User: The target is UPF0250 protein C8D72_0699 from Gammaproteobacteria: MSRPSSKKPAAILSSPGDDKRAQEAPKIEFPCDYAIKIVGNNDVEFDRDMLDIVERFSPELDRSRVTHRDSRNGKYRSLHVTIYATGEEQLNELFVALKATGRVQMVL

The starting binder is an antibody Fv: VH: QVQLVQSGAEVKKPGASVKVSCKAFGYNFTGSLMHWVRQAPGQGLEWVGWIDANDGNTNYAQKFQGRVTMTRDTSISTAYMELSRLRSDDTAVYYCARQPYYPSPEYIWGQGTMVTVSS VL: DIQMTQSPSSVSASVGDRVTIACRASESDSDYLNWYQQRPGKAPQLLIYATSSRASGVPSRFSGSGSGTDFTLTINSLQPEDFATYYCQQFYGVVLTFGGGTKLEIK

The predicted pose of the binder on its target:
Amino acid sequence: MSRPSSKKPAAILSSPGDDKRAQEAPKIEFPCDYAIKIVGNNDVEFDRDMLDIVERFSPELDRSRVTHRDSRNGKYRSLHVTIYATGEEQLNELFVALKATGRVQMVL
Amino acid sequence: QVQLVQSGAEVKKPGASVKVSCKAFGYNFTGSLMHWVRQAPGQGLEWVGWIDANDGNTNYAQKFQGRVTMTRDTSISTAYMELSRLRSDDTAVYYCARQPYYPSPEYIWGQGTMVTVSS
Amino acid sequence: DIQMTQSPSSVSASVGDRVTIACRASESDSDYLNWYQQRPGKAPQLLIYATSSRASGVPSRFSGSGSGTDFTLTINSLQPEDFATYYCQQFYGVVLTFGGGTKLEIK
């Protein structure tokens, strides 16, 4: 009979704290529809330029379902986009490309 | 394994500065944001700001603007938060917390650093 | 900028009970709301991200829901390890804001 302590997820995350259950390595289950919010400077052509990048990594992008919201002072714009996420490498490459523009502050 | 290890407790006098460190293990340090969040004794969580570990870009909560400086050293995978002109209501546990560049369940918190400000 | 209001500020419940905790934002720019669990003396731990997605290792008795400015965390069939403080957290623009917390105590 195997003991519970021998069952581990593929990746285990731990904190210097002491609750190991809550710190186990969580993973996104791919493939999935994956909603993100791209937050960046509210520049002319921000939407088009960011969506062009997203489409390179998620060719099924439906631009008609993209929404946006501006911060109260108009300085930042959040693009709300759903992509077809196929793996961590795809997401890392997408975010590297978005950050490389110098116009993205975070992705949520 | 992924973890964040913070520097030890500090005792400071009003008017001084404190610099807390947060060293990352087991993940791509420059592929994430690092948040700093504090918690005064018996109180809730309060966001201080974040730093992008890759390019050093920062955003601070308005309350801390002008008193906080966040930096990082990518060669040792370490983030820092410095808070100046300390006052007694800055007494709190200061946490670092990782946010990956893409939304994921992998938000990891450091163990916390107690900063006590007293005369 | 935005304010996050949690209710109740505390709740007493028994093992096996169902508890619902509410979080209301004064404004919202997305349905991206996180829930954290904090046990006494420990760092907070992610419980729910993006409103309804459970972090790995989080039991299915925890569920999140909501949209706009109104969000809930529901815990079905409370267990002894669930007695903790729960915080909601949201992003607005590049700013992160926490709710005031809800302390869940054993009855």

Where do they meet?

Expert: The VH loops cover the target's helical residues Leu91, Phe95 and Lys99 and its strand from Gln105 to Leu108. VL shares that strand and faces a basic patch of Lys37, Arg69 and Arg72. The structures, and each verdict on whether binding rises, falls or holds, are computed rather than measured.

Numbering is sequential along each chain. Binder residues carry VH or VL, and unlabelled residues are the target's. Each round starts from the parent, the best design so far.

User: What comes of VH Y102F with VL G93M?

Expert: This design is expected to be a stronger binder and becomes the parent. VL Gly93 only grazes Val39, whereas methionine lies against Val39, Arg69, Asp70, Ser71, Tyr76 and Ser78, probably filling vacant space. VH Phe102 sheds a hydroxyl, keeps the hydrophobic contacts with Leu91 and Phe95, and adds Asn92. The pose shifts, and neither replacement can be credited alone.

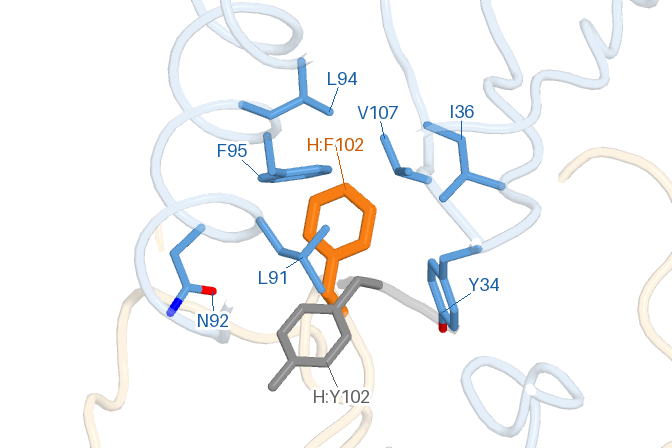
VH Y102F near target Leu91, Asn92 and Phe95, with the old side chain gray, the new one orange and target residues blue. In every panel, a dashed line is a polar contact in that particular model; some don't hold up in repeat predictions, and the text doesn't count them.

User: What about VH Q99I, P103V and S104N with VL D31W?

Expert: Predicted binding is about the same, so the parent stays. In a shifted pose, VH Val103 trades proline's contacts with Pro9, Ala10, Ile28 and Tyr34 for Leu91 and Asn92. VL Trp31 newly reaches Lys8, Ala35 and Ile36, while VH Ile99 and VH Asn104 find no lasting partner. Losses at Leu13 and Ser14 may offset the gains.

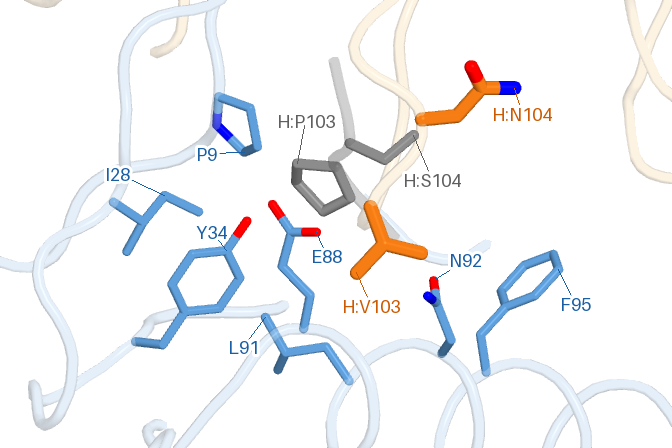
VH P103V and S104N with target Ile28, Tyr34, Leu91 and Asn92.

User: And VL D29I with VL L96D?

Expert: A much weaker binder is expected. Isoleucine cannot keep VL Asp29's salt bridge to Lys37 and only brushes Arg69. VL Asp96 gives up leucine's packing against Leu13. Each replacement plausibly mismatches its surroundings, one removing charge beside a basic patch and the other adding it near a hydrophobic partner.

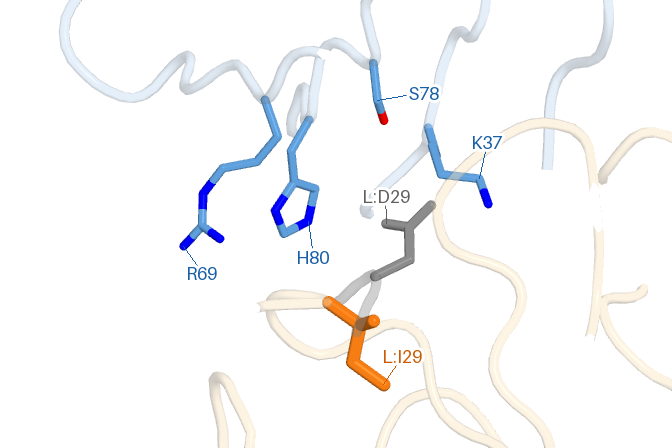
VL D29I beside target Lys37, Arg69 and His80.

User: How do VH D52E and VL D31I fare?

Expert: The pair is expected to give a weaker binder. VH Glu52 preserves the salt bridge to Lys99, and VL Ile31 gains a contact with His80. Elsewhere, VH Asn57 loses its hydrogen bond to Gln105 and VH Pro103 leaves Ala10. The longer acid might disturb its loop, but the replaced residues' own contacts do not explain the decline.

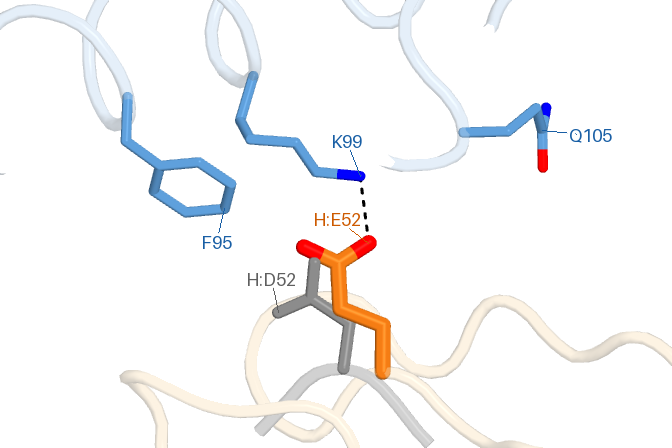
VH D52E with target Phe95, Lys99 and Gln105.

User: What happens with VH L33Y and VL F91I?

Expert: The result is expected to be a stronger binder, and both replacements carry forward. VH Tyr33 rests on Met106 as leucine does, and adds a hydrogen bond to the backbone of Val107, which leucine's side chain cannot make. VL Ile91 loses Ala11 but keeps Met106 and Leu108, suitable partners for an aliphatic group. The added bond is a plausible contributor, though it is not tested separately.

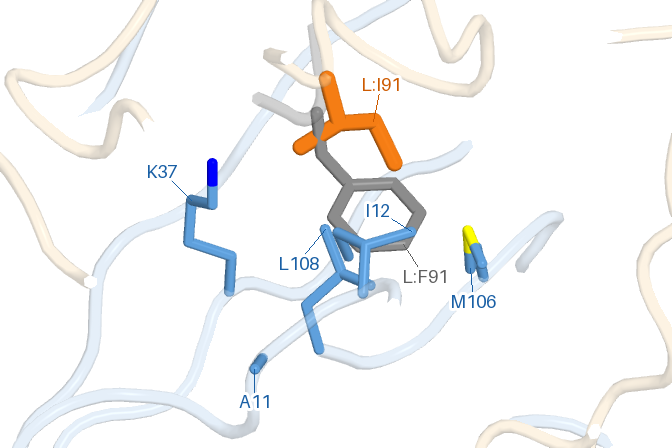
VL F91I with target Ala11, Met106 and Leu108.

User: What about VH Y101M and P103S with VL A50Q and I91Y?

Expert: That design is expected to be a weaker binder. VH Met101 still meets Phe95, and VL Gln50, like alanine, hardly reaches Lys8. However, VH Ser103 loosens the contact with Ile28, and VL Tyr91 keeps Leu108 but loses Met106. The pose moves, and poorer hydrophobic packing may be the cost.

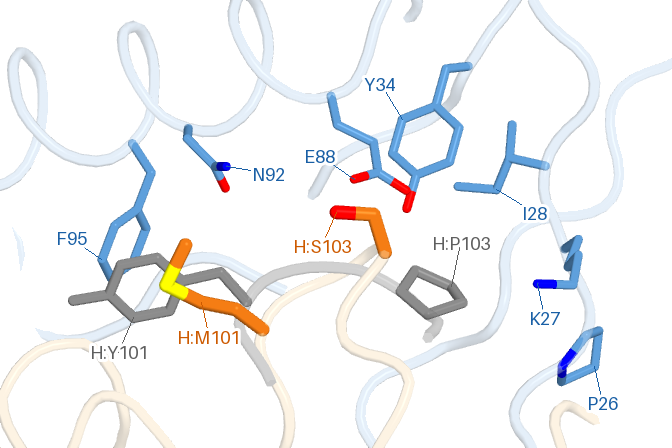
VH P103S and Y101M near target Ile28, Glu88 and Phe95.

User: And VH W50L with VL Y32F, S53R and M93L?

Expert: Here too a weaker binder is expected. VL Leu93 retains only Ser71 and Ser78 from methionine's broad footprint, perhaps because its branched chain has less reach. VH Leu50 stays on Met106. New contacts from VL Phe32 to Ala10 and Lys37, and from VL Arg53 to Lys7, apparently fail to compensate.

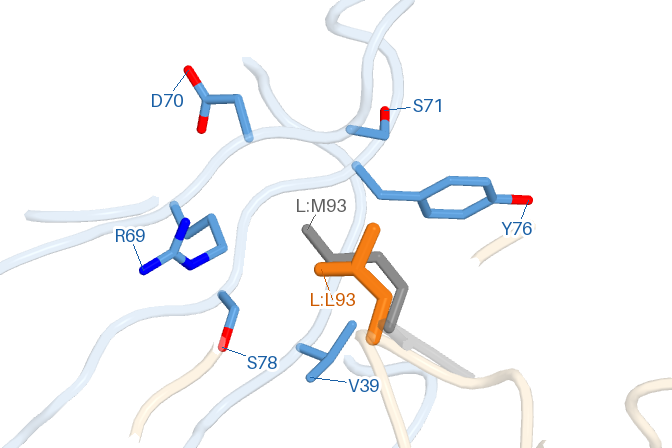
VL M93L among target Val39, Ser71, Tyr76 and Ser78.

User: How does VH I108Y do with VL Y32L, M93T and L96Y?

Expert: It is expected to be a weaker binder than the parent. Of methionine's partners, the short VL Thr93 holds only Ser71. VL Tyr96 leaves Leu13 for Met106, and VL Leu32 picks up Lys37 and Leu108. The binder repositions and VL Ile91 loses both Met106 and Leu108, so the new contacts may merely displace existing ones. VH position 108 has no stable contact either way.

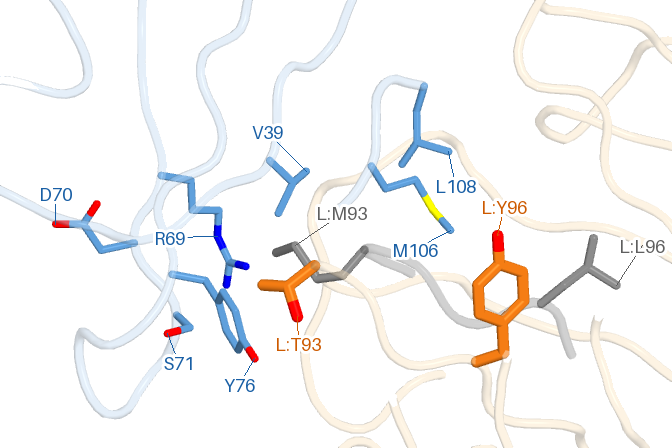
VL M93T and L96Y with target Ser71, Tyr76, Met106 and Leu108.

User: What of VL S28R, S56G, Y92V and L96V?

Expert: These are expected to make a weaker binder. The smaller valines appear to fall short: VL Val92 loses Ser71, and VL Val96 loses Leu13. Nearby, VL Met93 slips off Tyr76. VL Arg28 keeps the backbone hydrogen bond to Arg69, though its charge may suit that basic patch poorly. VL position 56 still only skims Glu24.

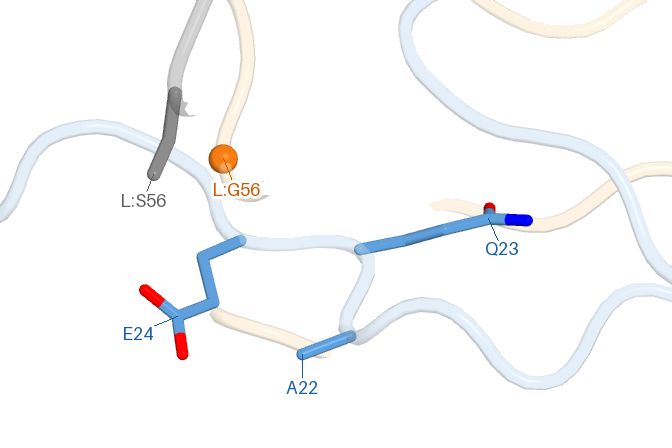
VL S56G near target Ala22, Gln23 and Glu24.

User: What do VH D55T and VL S53G do?

Expert: Expected binding is essentially unchanged, and the parent is kept. VH Thr55 gives up a salt bridge to Lys99, but VH Asp52 still pairs with that lysine and VH Tyr33 gains a hydrogen bond to it, which may cushion the loss. VL Gly53 makes only a glancing contact with Lys7.

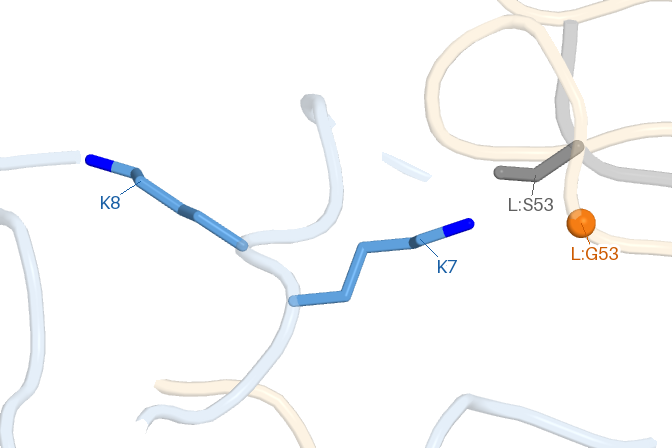
VL S53G beside target Lys7 and Lys8.

User: And VH W50H with VL Y92N?

Expert: This is expected to be a comparable binder, so neither is adopted. VH His50 keeps tryptophan's contact with Met106, suggesting that a smaller ring can serve. VL Asn92 loses Ser71, while VH Phe102 gains Ile28.

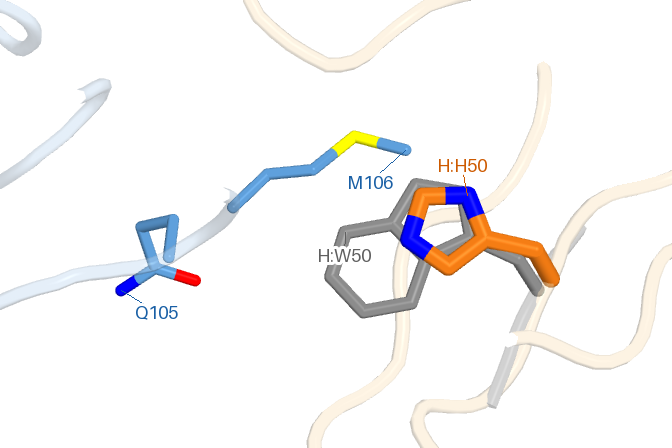
VH W50H with target Gln105 and Met106.

User: How about VH Y101R and VL S53D?

Expert: Predicted binding stays about level, leaving the parent in place. VH Arg101 lies against Phe95 as tyrosine does, presumably through its long hydrocarbon stem. VL Asp53, like serine, has no persistent partner.

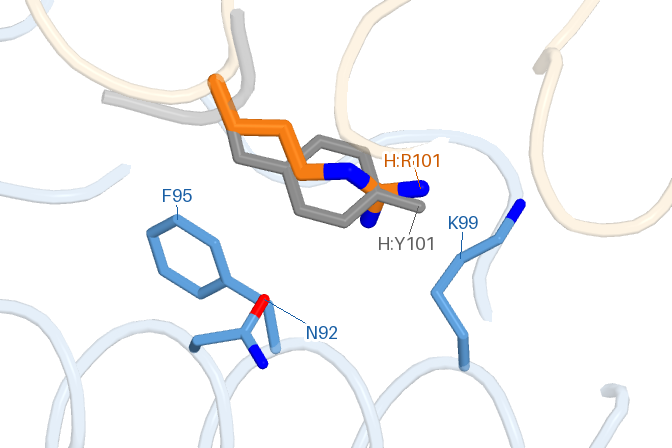
VH Y101R near target Asn92, Phe95 and Lys99.

User: What follows from VH W50D, D52Q, A97Y and F102M?

Expert: The design is expected to be a far weaker binder. VH Asp50 nearly loses Met106, a poor partner for a small charged group. VH Gln52 hydrogen-bonds to Lys99 in place of a salt bridge, and VH Asp55 loses its bridge too. VH Tyr97 drops alanine's contact with Leu13, while VH Met102 holds Leu91 but releases Asn92 and Phe95. With the pose also altered, no single loss can be blamed.

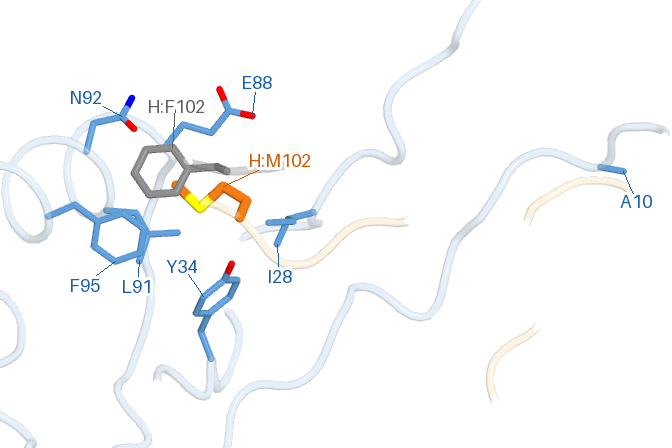
VH F102M with target Leu91, Asn92 and Phe95.

User: And VH N57T with VL Y32L, Y92Q and M93V?

Expert: A much weaker binder is expected. VL Val93 keeps only Ser71, again suggesting that a short side chain cannot span methionine's site. VL Gln92 loses Ser71, and VH Thr57 touches Gln105 without asparagine's hydrogen bond. VL Leu32 gains Lys37, but VL Leu96 comes away from Leu13.

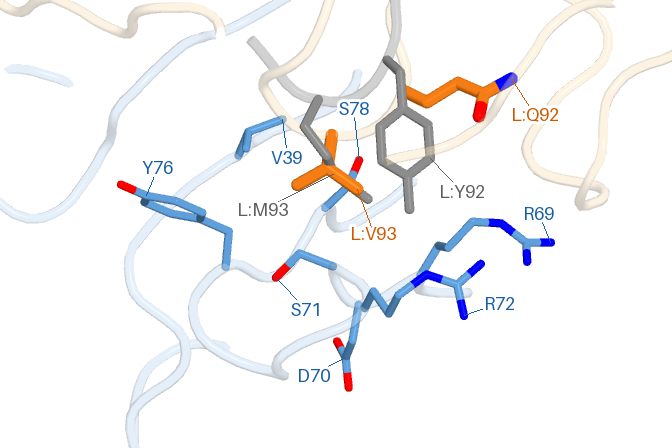
VL M93V and Y92Q near target Val39, Ser71 and Tyr76.

User: What about VL E27Q with VL M93L?

Expert: Together they are expected to yield a weaker binder. Neutral VL Gln27 largely withdraws from Arg72, probably for lack of charge attraction. VL Leu93 reaches Val39, Ser71 and Ser78 but misses Arg69, Asp70 and Tyr76. Either change could contribute.

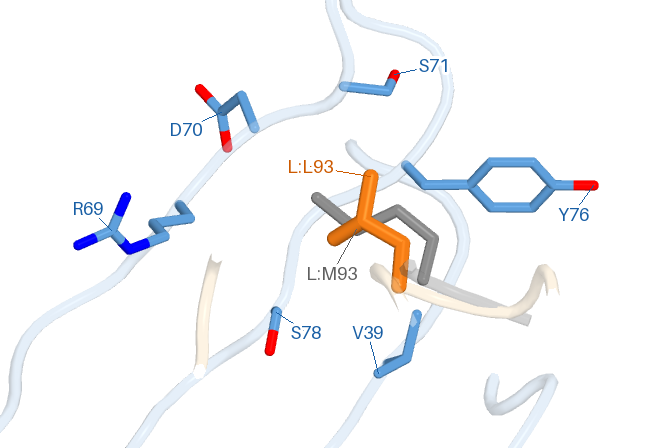
VL M93L with target Val39, Arg69, Asp70 and Tyr76.

User: How do VH N57E and N59D turn out?

Expert: This variant is expected to be a weaker binder. VH Glu57 keeps the hydrogen bond to Gln105 and adds a salt bridge to Lys99, but VH Asp59 loses its own bond to Gln105. VL Ile91 also leaves Met106, and VL Met93 and VL Val94 leave Tyr76. The extra charge pair seems not to repay those losses.

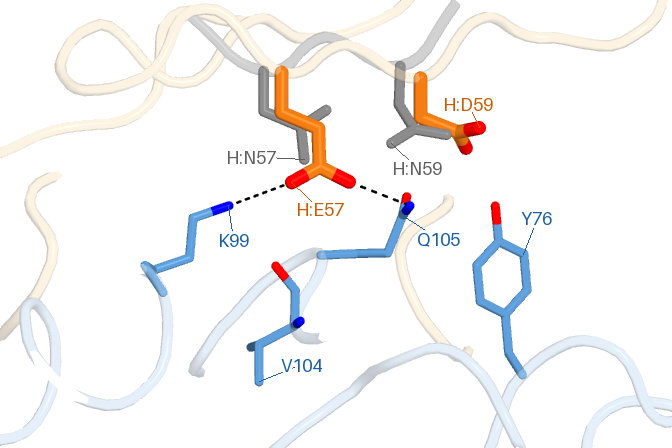
VH N57E and N59D beside target Tyr76, Lys99 and Gln105.

User: And VH Y101H and P103Q with VL S30D and Y32D?

Expert: This combination is expected to be a stronger binder and becomes the parent. VL Asp32 forms a salt bridge with Lys37 where tyrosine has no lasting contact, although VL Asp30 loses serine's hydrogen bond to that lysine. VL Asp29 gains a bridge to Arg69, consistent with an acidic loop suiting the basic patch. VH Gln103 keeps Ile28 and adds Pro26 and a backbone hydrogen bond to Tyr34, while VH His101 stays on Phe95. VH Asn57 loses its bond to Gln105. The gain belongs to the replacements as a set.

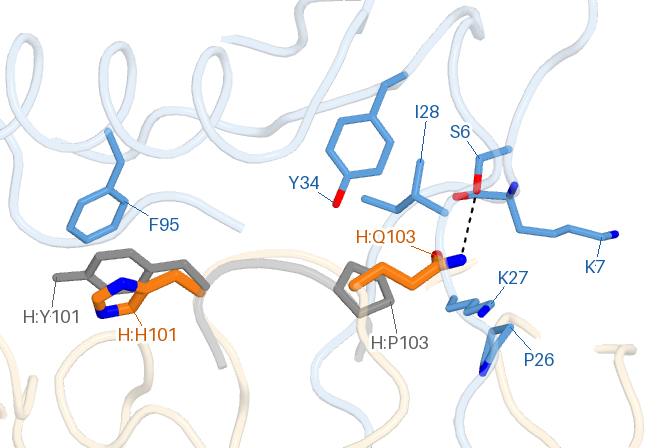
VH P103Q and Y101H with target Pro26, Ile28, Tyr34 and Phe95.

User: What do VH Q99N and VL V95A give?

Expert: A binder of similar strength is expected, and the parent stands. The shorter VH Asn99 loses Ala11 and only brushes Lys8 and Met106, while neighbouring VH residues gain contacts with Lys8, possibly in compensation. VL position 95 makes no steady contact before or after.

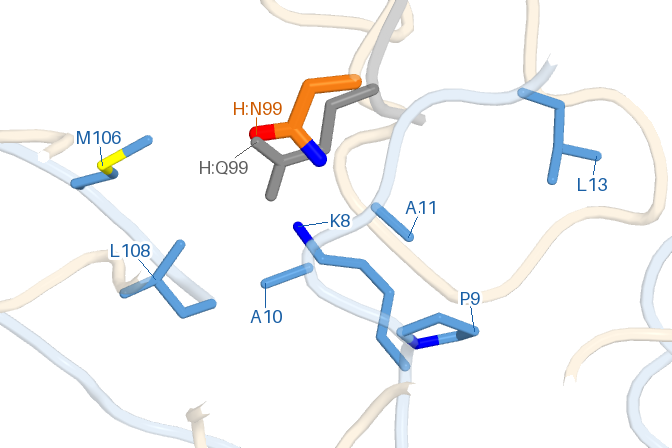
VH Q99N near target Lys8, Ala11 and Met106.

User: Which design is best overall?

Expert: It carries VH L33Y, Y101H, Y102F and P103Q with VL S30D, Y32D, F91I and G93M. It is expected to be a far stronger binder than the starting Fv, and its interface is modelled with confidence.

Its sequence is: VH: QVQLVQSGAEVKKPGASVKVSCKAFGYNFTGSYMHWVRQAPGQGLEWVGWIDANDGNTNYAQKFQGRVTMTRDTSISTAYMELSRLRSDDTAVYYCARQPHFQSPEYIWGQGTMVTVSS VL: DIQMTQSPSSVSASVGDRVTIACRASESDDDDLNWYQQRPGKAPQLLIYATSSRASGVPSRFSGSGSGTDFTLTINSLQPEDFATYYCQQIYMVVLTFGGGTKLEIK

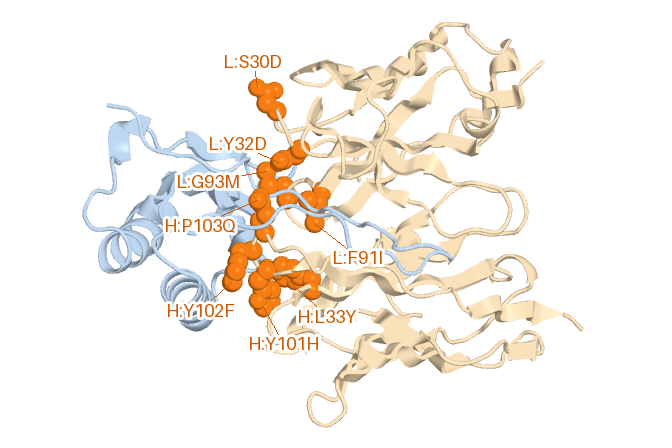
The whole final complex, with the target pale blue, the binder pale orange and side chains that differ from the start as orange spheres.

User: What does this target want from a binder?

Expert: The predictions favor hydrophobic packing flanked by acids, though replacements come in groups, so each preference is an inference. They favor a long, unbranched methionine at VL 93, spanning Val39, Arg69 to Ser71, Tyr76 and Ser78. Around Met106 they favor isoleucine at VL 91, a ring at VH 50 and a hydrogen-bonding tyrosine at VH 33. VH Phe102 suits Tyr34 and Leu91, and VH Gln103 suits Pro26 and Ile28. Acids at VL 27, 29 and 32 answer Arg72, Arg69 and Lys37, while VH Asp52 pairs with Lys99. Framework residues, including VH Trp109 and VL Tyr36, help hold the target's loop around Leu13.

VH 101 appears tolerant, since every side chain tried there keeps Phe95. The predictions disfavor designs that shorten or branch VL 93, remove the acid at VL 27 or 29, replace VL Leu96, or put aspartate at VH 50 beside Met106. Added contacts tend not to help when established packing is lost.